Designing a minibinder against ribosomal protein uS8

The binder covers a mixed surface on small ribosomal subunit protein uS8 from Halothermothrix orenii: an acidic helix end, a lysine-bearing loop, and a leucine- and glycine-rich loop with a tryptophan nearby.

Target sequence: MNITDPIADMLTRIRNANDTNKDVVNIPASNMKISIARILKEEGYIKDYKVIEKKPQNALRIYLKYSKNGEKVISGLKRISKPGLRVYVKKDEVPKVLGGLGIAVLSTSRGILTDKQARQEGIGGEVLCYVW

Starting binder sequence: MEMTEEERKAKVKELKRELKDVLKQDLSEEVKEKIRKIVEELEEIRKKAKGSPSYEEISDLEFKFRKILIENQ

Predicted starting complex, target first:
């Protein structure tokens, strides 16, 4: 069966691995997914990521982050823009997630950015997902 | 001027005491707003502390304060 929404698949794999207290999750790599992983690392939601060369498709290895008490650092993940219903926002419509406690990840003309970065650049884009 | 490592460690000690105090209180809107400002401050400190010895402890504190708000919104 093919994957209709690769970003939703990525988020589901992360959620499932977090919920079962795994240290690592491997996901089929793509430039978009790698950019999302970069944002997650920069914002402190994951420990690290690496791209592993393999055939027929590279793997994106994500190292999951837990507090010192063993609690999941990622509290939630929500897919927003979907192949069947895309969600675009103008620069003055960029959302805040939980009053700034979470992030929105946007695809913009300047690359993959957080909501805060998009507001600072004064640009809108496609709202890919929320992370909190 | 960016914080020194010594200043970051002092801030961590201060905010650990604050965390203990907050966990003993009912979460009024005033207390929640205080926590929100702490989370914003810790995020800024963490992003500038990348690679430093205090990074992981700052990150853990940020998470703990943020979690209180998420679970009690």
């Amino acid at each position: 069966m093919n994957i209709t929404d690769p970003i939703a698949d990525m988020l589901t794999r992360i959620r499932n691995a977090n919920d079962t207290n795994k240290d690592v999750v491997n996901i089929p790599a793509s430039n978009m997914k790698i950019s999302i992983a970069r944002i997650l690392k920069e914002e402190g939601y994951i420990k690290d990521y690496k791209v592993i060369e393999k055939k027929p498709q590279n793997a994106l290895r994500i190292y999951l982050k837990y507090s010192k008490n063993g609690e999941k650092v990622i509290s939630g993940l929500k897919r927003i823009s979907k192949p069947g219903l895309r969600v675009y926002v103008k620069k003055d419509e960029v959302p805040k997630v939980l009053g700034g406690l979470g992030i929105a990840v946007l695809s913009t003309s300047r690359g993959i950015l957080t909501d805060k970065q998009a507001r600072q650049e004064g640009i809108g884009g496609e709202v890919l997902c929320y992370v909190w | 001027m960016e914080m020194t490592e010594e200043e970051r460690k002092a801030k961590v000690k201060e905010l650990k005491r604050e965390l203990k105090d907050v966990l003993k209180q009912d979460l009024s809107e005033e207390v929640k707003e205080k926590i929100r400002k702490i989370v914003e401050e810790l995020e800024e400190i963490r992003k500038k502390a990348k690679g430093s010895p205090s990074y992981e402890e700052i990150s853990d504190l940020e998470f703990k304060f943020r979690k209180i708000l998420i679970e009690n919104q």

The binder has 73 residues and three helices. Initially, its helix 2 reaches target E42, E43 and K116, while helix 3 rests F63 against target S67, E71, K72 and V73, and L69 and I70 against target L101. All structures and binding effects here are computed predictions, not experimental measurements. Each design mutates the incumbent, meaning the best binder so far, and is compared with it.

1. Y55F/E62K comes out ahead in the prediction and becomes the incumbent. Binder Y55, on helix 3, has no stable partner, whereas F55 lies against target E42 and G44. Binder K62 sits near the similarly charged target K116. The pose shifts, and the salt bridge to K116 passes from binder E44 to E14 and E18 on helix 1. The new packing and the recruitment of helix 1 may both help, but the two mutations cannot be separated here.

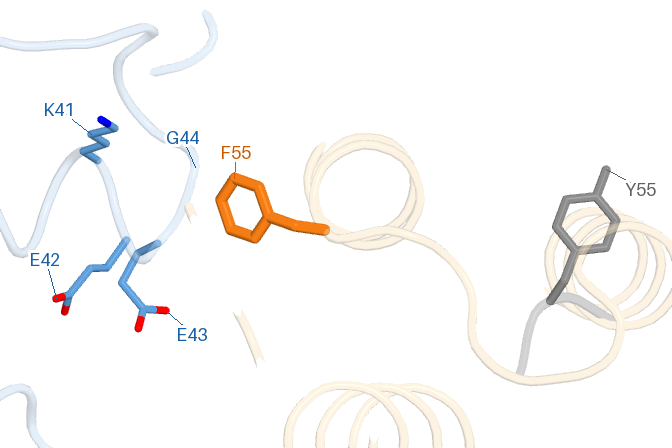
Y55F beside target K41 to G44, with the old binder overlaid on the new pose, the old side chain gray, the new one orange and target residues blue. Only one of the repeated predictions is pictured each time, with dashes for its possible hydrogen bonds; the discussion ignores those that don't recur across predictions.

2. With E14Q/K62E, predicted affinity is lower, so the incumbent stays. Binder Q14 still touches target K116 but cannot form the salt bridge, and E62 only grazes target E43. Losing the charge pair plausibly costs more than is gained by removing a lysine near K116.

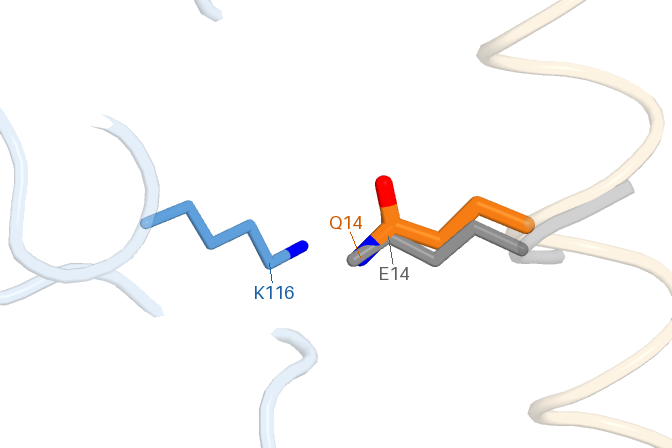
E14Q next to target K116.

3. A10P/K11R underperforms badly in silico and is dropped. Neither new helix 1 residue holds a target contact, where K11 had brushed target E43. The binder shifts, and its E14 and E18 lose their salt bridges to target K116. Proline lacks the backbone NH that a helix needs, so distortion of helix 1 is a reasonable suspect.

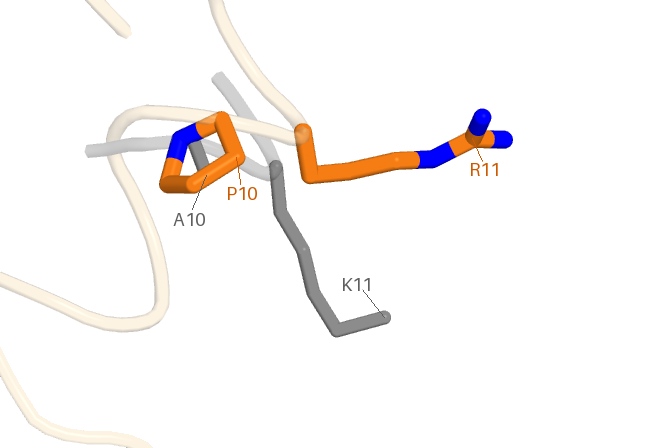
A10P and K11R, with the old binder overlaid on the new pose.

4. L69W/I70L reduces predicted binding and is not kept. Both helix 3 positions retain their target partners, L98 and L101 for residue 69, and L98 and W132 for residue 70. Binder R66 leaves target L98, while some contacts appear elsewhere. The contacts give no clear explanation, though this hydrophobic patch may be sensitive to side-chain size and shape.

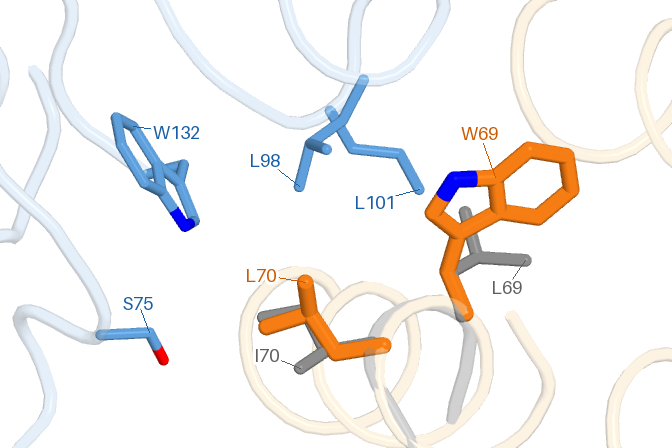
L69W and I70L among target S75, L98, L101 and W132.

5. E18H/D21E leaves predicted binding essentially unchanged, and the incumbent stands. Binder H18 gives up the glutamate's salt bridge to target K116, but hydrogen-bonds to the target G99 backbone and extends its packing from L101 to G99 and G100. Binder position 21 has no lasting contact either way. This looks like an even trade.

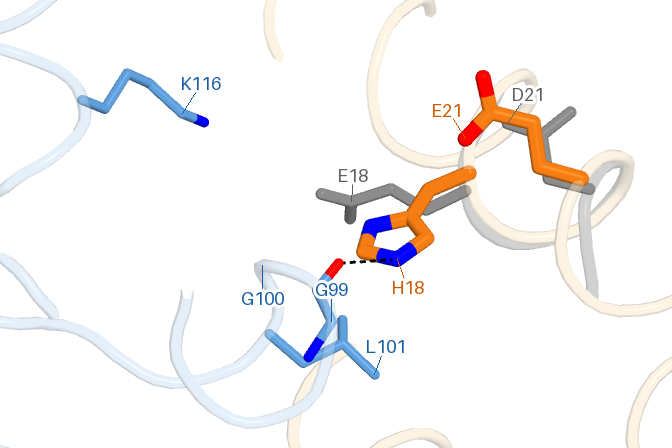
E18H and D21E with target G99, G100, L101 and K116.

6. F55N/R66Y falls far behind in the prediction and is discarded. In the incumbent, F55 covers target E42 and G44, while R66 hydrogen-bonds to target Y45 and lies against Y45, L98, L101 and W132. The mutant cannot be placed reliably, so its contacts are unknown. Disturbing both helix 3 sites probably removes too much support, although either mutation could dominate.

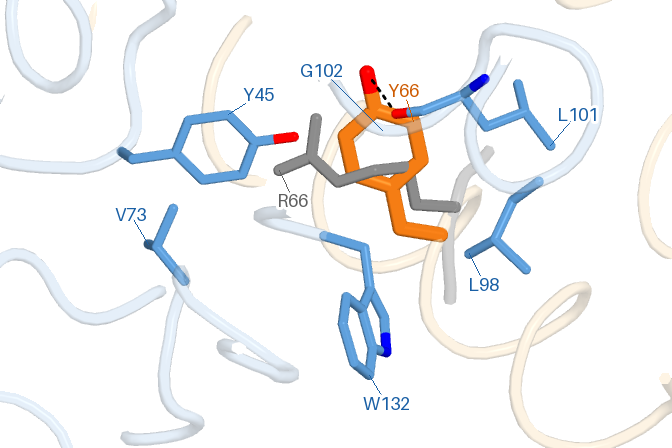
R66Y with target Y45, V73, L98, L101, G102 and W132.

7. K11R/Q25K slightly outperforms the incumbent in silico, and both mutations carry forward. Where binder K11 only skims target E43, R11 forms a salt bridge with it and a hydrogen bond to the target E42 backbone. Arginine's long reach and multiple donors suit an acidic helix end. Binder loop position 25 has no persistent contact before or after, making R11 the likelier contributor and strengthening the suspicion about proline in design 3.

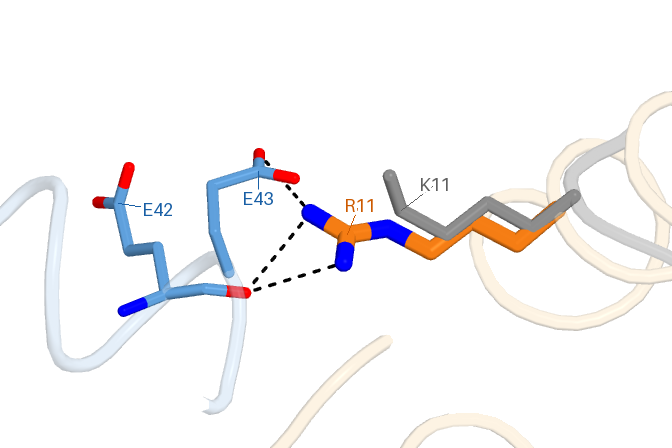
K11R beside target E42 and E43.

8. Predicted affinity is much lower for E14W/E18T/F65W, which is rejected. Binder W14 meets target G100 and K116, T18 meets G100, and W65 keeps the phenylalanine's contact with L101. However, both salt bridges to target K116 disappear, and binder R11 loses its hold on target E42 and E43. New salt bridges elsewhere apparently fail to compensate.

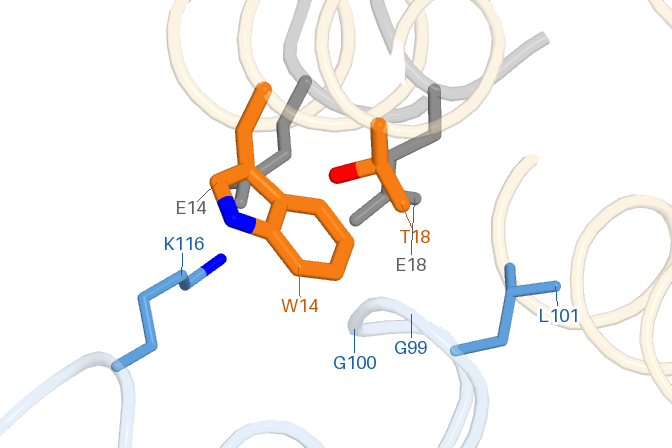
E14W and E18T with target G99, G100, L101 and K116.

9. E56D/D60E comes out behind in the prediction, leaving the incumbent in place. Shortening binder residue 56 on helix 3 removes its salt bridge to target K65, while residue 60 has no stable contact in either form. Aspartate preserves the charge but may lack the reach.

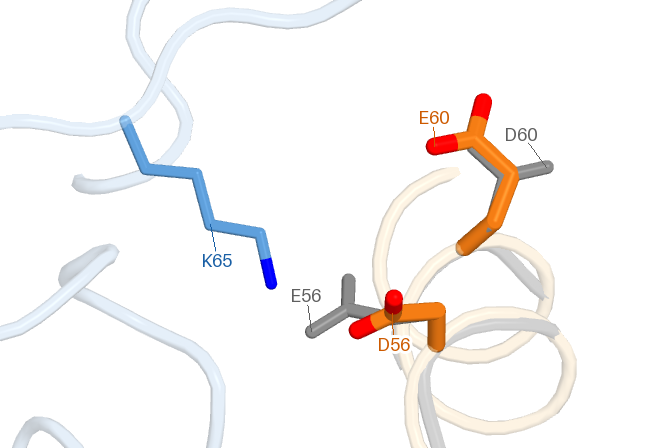
E56D and D60E with target K65.

10. R11K/F55Y/D60E sharply reduces predicted binding and is set aside. Binder K11 keeps the salt bridge to target E43 but loses the E42 backbone hydrogen bond, and E60 finds no partner. Binder Y55 retains the ring's packing and adds hydrogen bonds to the target backbone from K41 to G44. The contacts hardly explain so large a drop; one possibility is that these bonds do not repay the cost of stripping water from the hydroxyl.

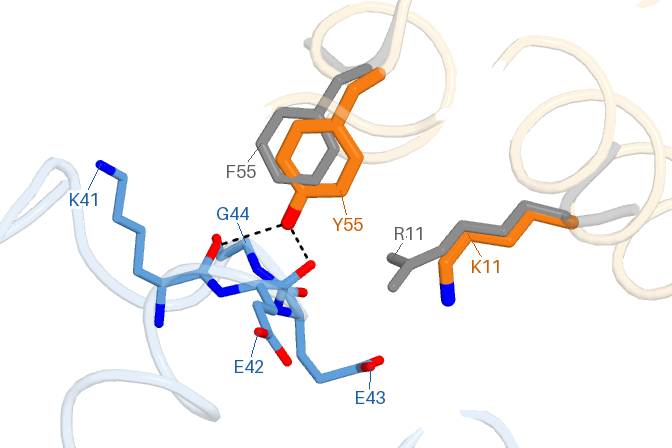
F55Y and R11K beside target K41 to G44.

11. K16E/D60E underperforms in silico and is not adopted. Binder position 16, on helix 1, stays without a regular contact, but E60 now touches target S67 and K68 and hydrogen-bonds to the K68 backbone. The pose shifts, restoring some of the starting helix 2 contacts while binder R11 loses target E42 and E43. The rearrangement may outweigh the local gain.

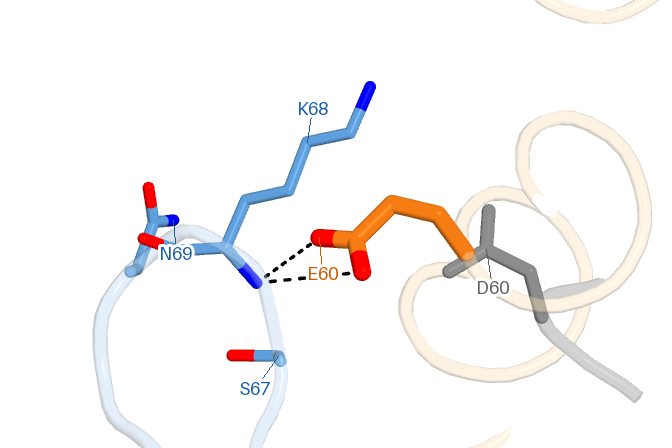
D60E beside target S67, K68 and N69.

12. For E18H/D60E/L69I, predicted affinity is higher, and this becomes the incumbent. Binder H18 again exchanges the target K116 salt bridge for a G99 backbone hydrogen bond, with packing against G100 and L101. Binder E60 makes only glancing contact with target K68, and I69 keeps the leucine's partners, target L98 and L101. Since E18H appeared in a neutral design and D60E in losing ones, a better fit by isoleucine is plausible, but no variant isolates it.

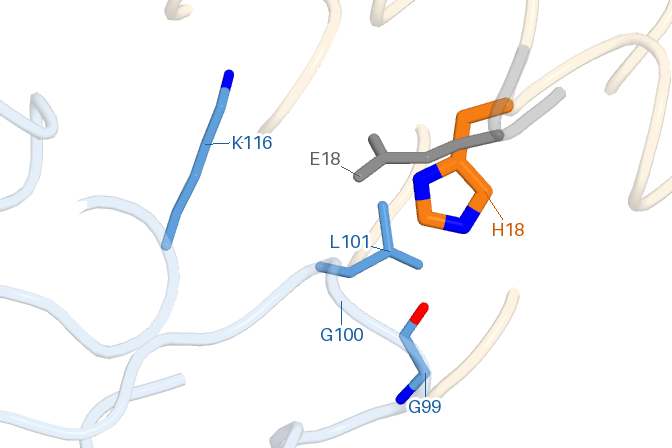
E18H with target G99, G100, L101 and K116.

13. S59Y/Q73I lands far behind in the prediction and is dropped. Binder S59, on helix 3, lightly touches target G44 and K65, whereas Y59 presses against E43 and G44 and hydrogen-bonds to the E42 backbone. Binder R11 and F55 both lose contacts with E42, suggesting that the large ring crowds them. At the binder's end, I73 loses the glutamine's faint contact with target L98.

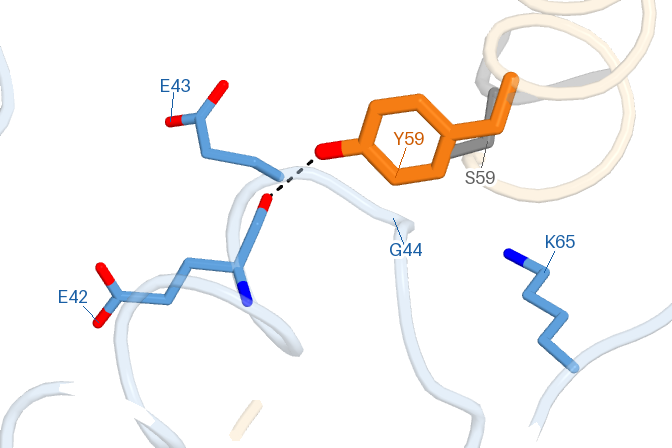
S59Y among target E42, E43, G44 and K65.

14. M1D/F65L comes out about level in the prediction, so neither mutation is kept. Binder L65 contacts target L101 as phenylalanine does, suggesting that a ring is not essential there. Binder D1 loses the methionine's marginal contacts with target K41 and E42, while neighboring E2 gains a salt bridge to K41.

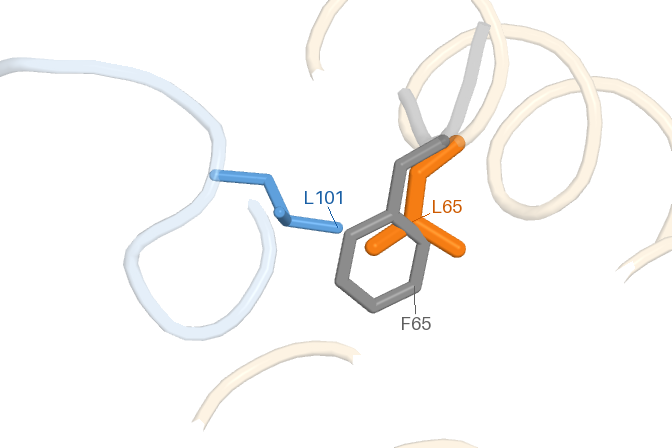
F65L next to target L101.

The overall best is design 12, which carries K11R/E18H/Q25K/Y55F/D60E/E62K/L69I. It far outperforms the starting binder in silico, and its interface is modelled with confidence.

Final binder sequence: MEMTEEERKARVKELKRHLKDVLKKDLSEEVKEKIRKIVEELEEIRKKAKGSPSFEEISELKFKFRKIIIENQ

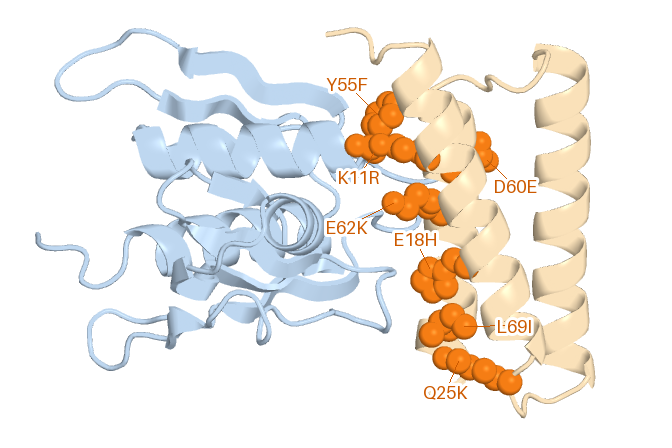
The final complex, with the target pale blue, the binder pale orange and side chains that differ from the start as orange spheres.

Against this target, the predictions favor a largely hydrophobic helix 3 face: phenylalanine at 55 against target E42 and G44, F63 against target S67 and E71 to V73, and a hydrophobe such as phenylalanine or leucine at 65 against target L101. Binder R66 and isoleucines at 69 and 70 cover the target patch of Y45, L98, L101 and W132. On helix 1, they favor arginine at 11 for target E42 and E43, glutamate at 14 for target K116, and either histidine at 18 for the glycine-rich loop or glutamate for K116.

They disfavor proline in helix 1, removing both acids that pair with target K116, shortening binder E56, asparagine or tyrosine at 55, and bulky rings at 59, 66 or 69, although each of these lessons is inferred from combined mutations. Extra contacts tend not to improve predicted binding when they displace established ones.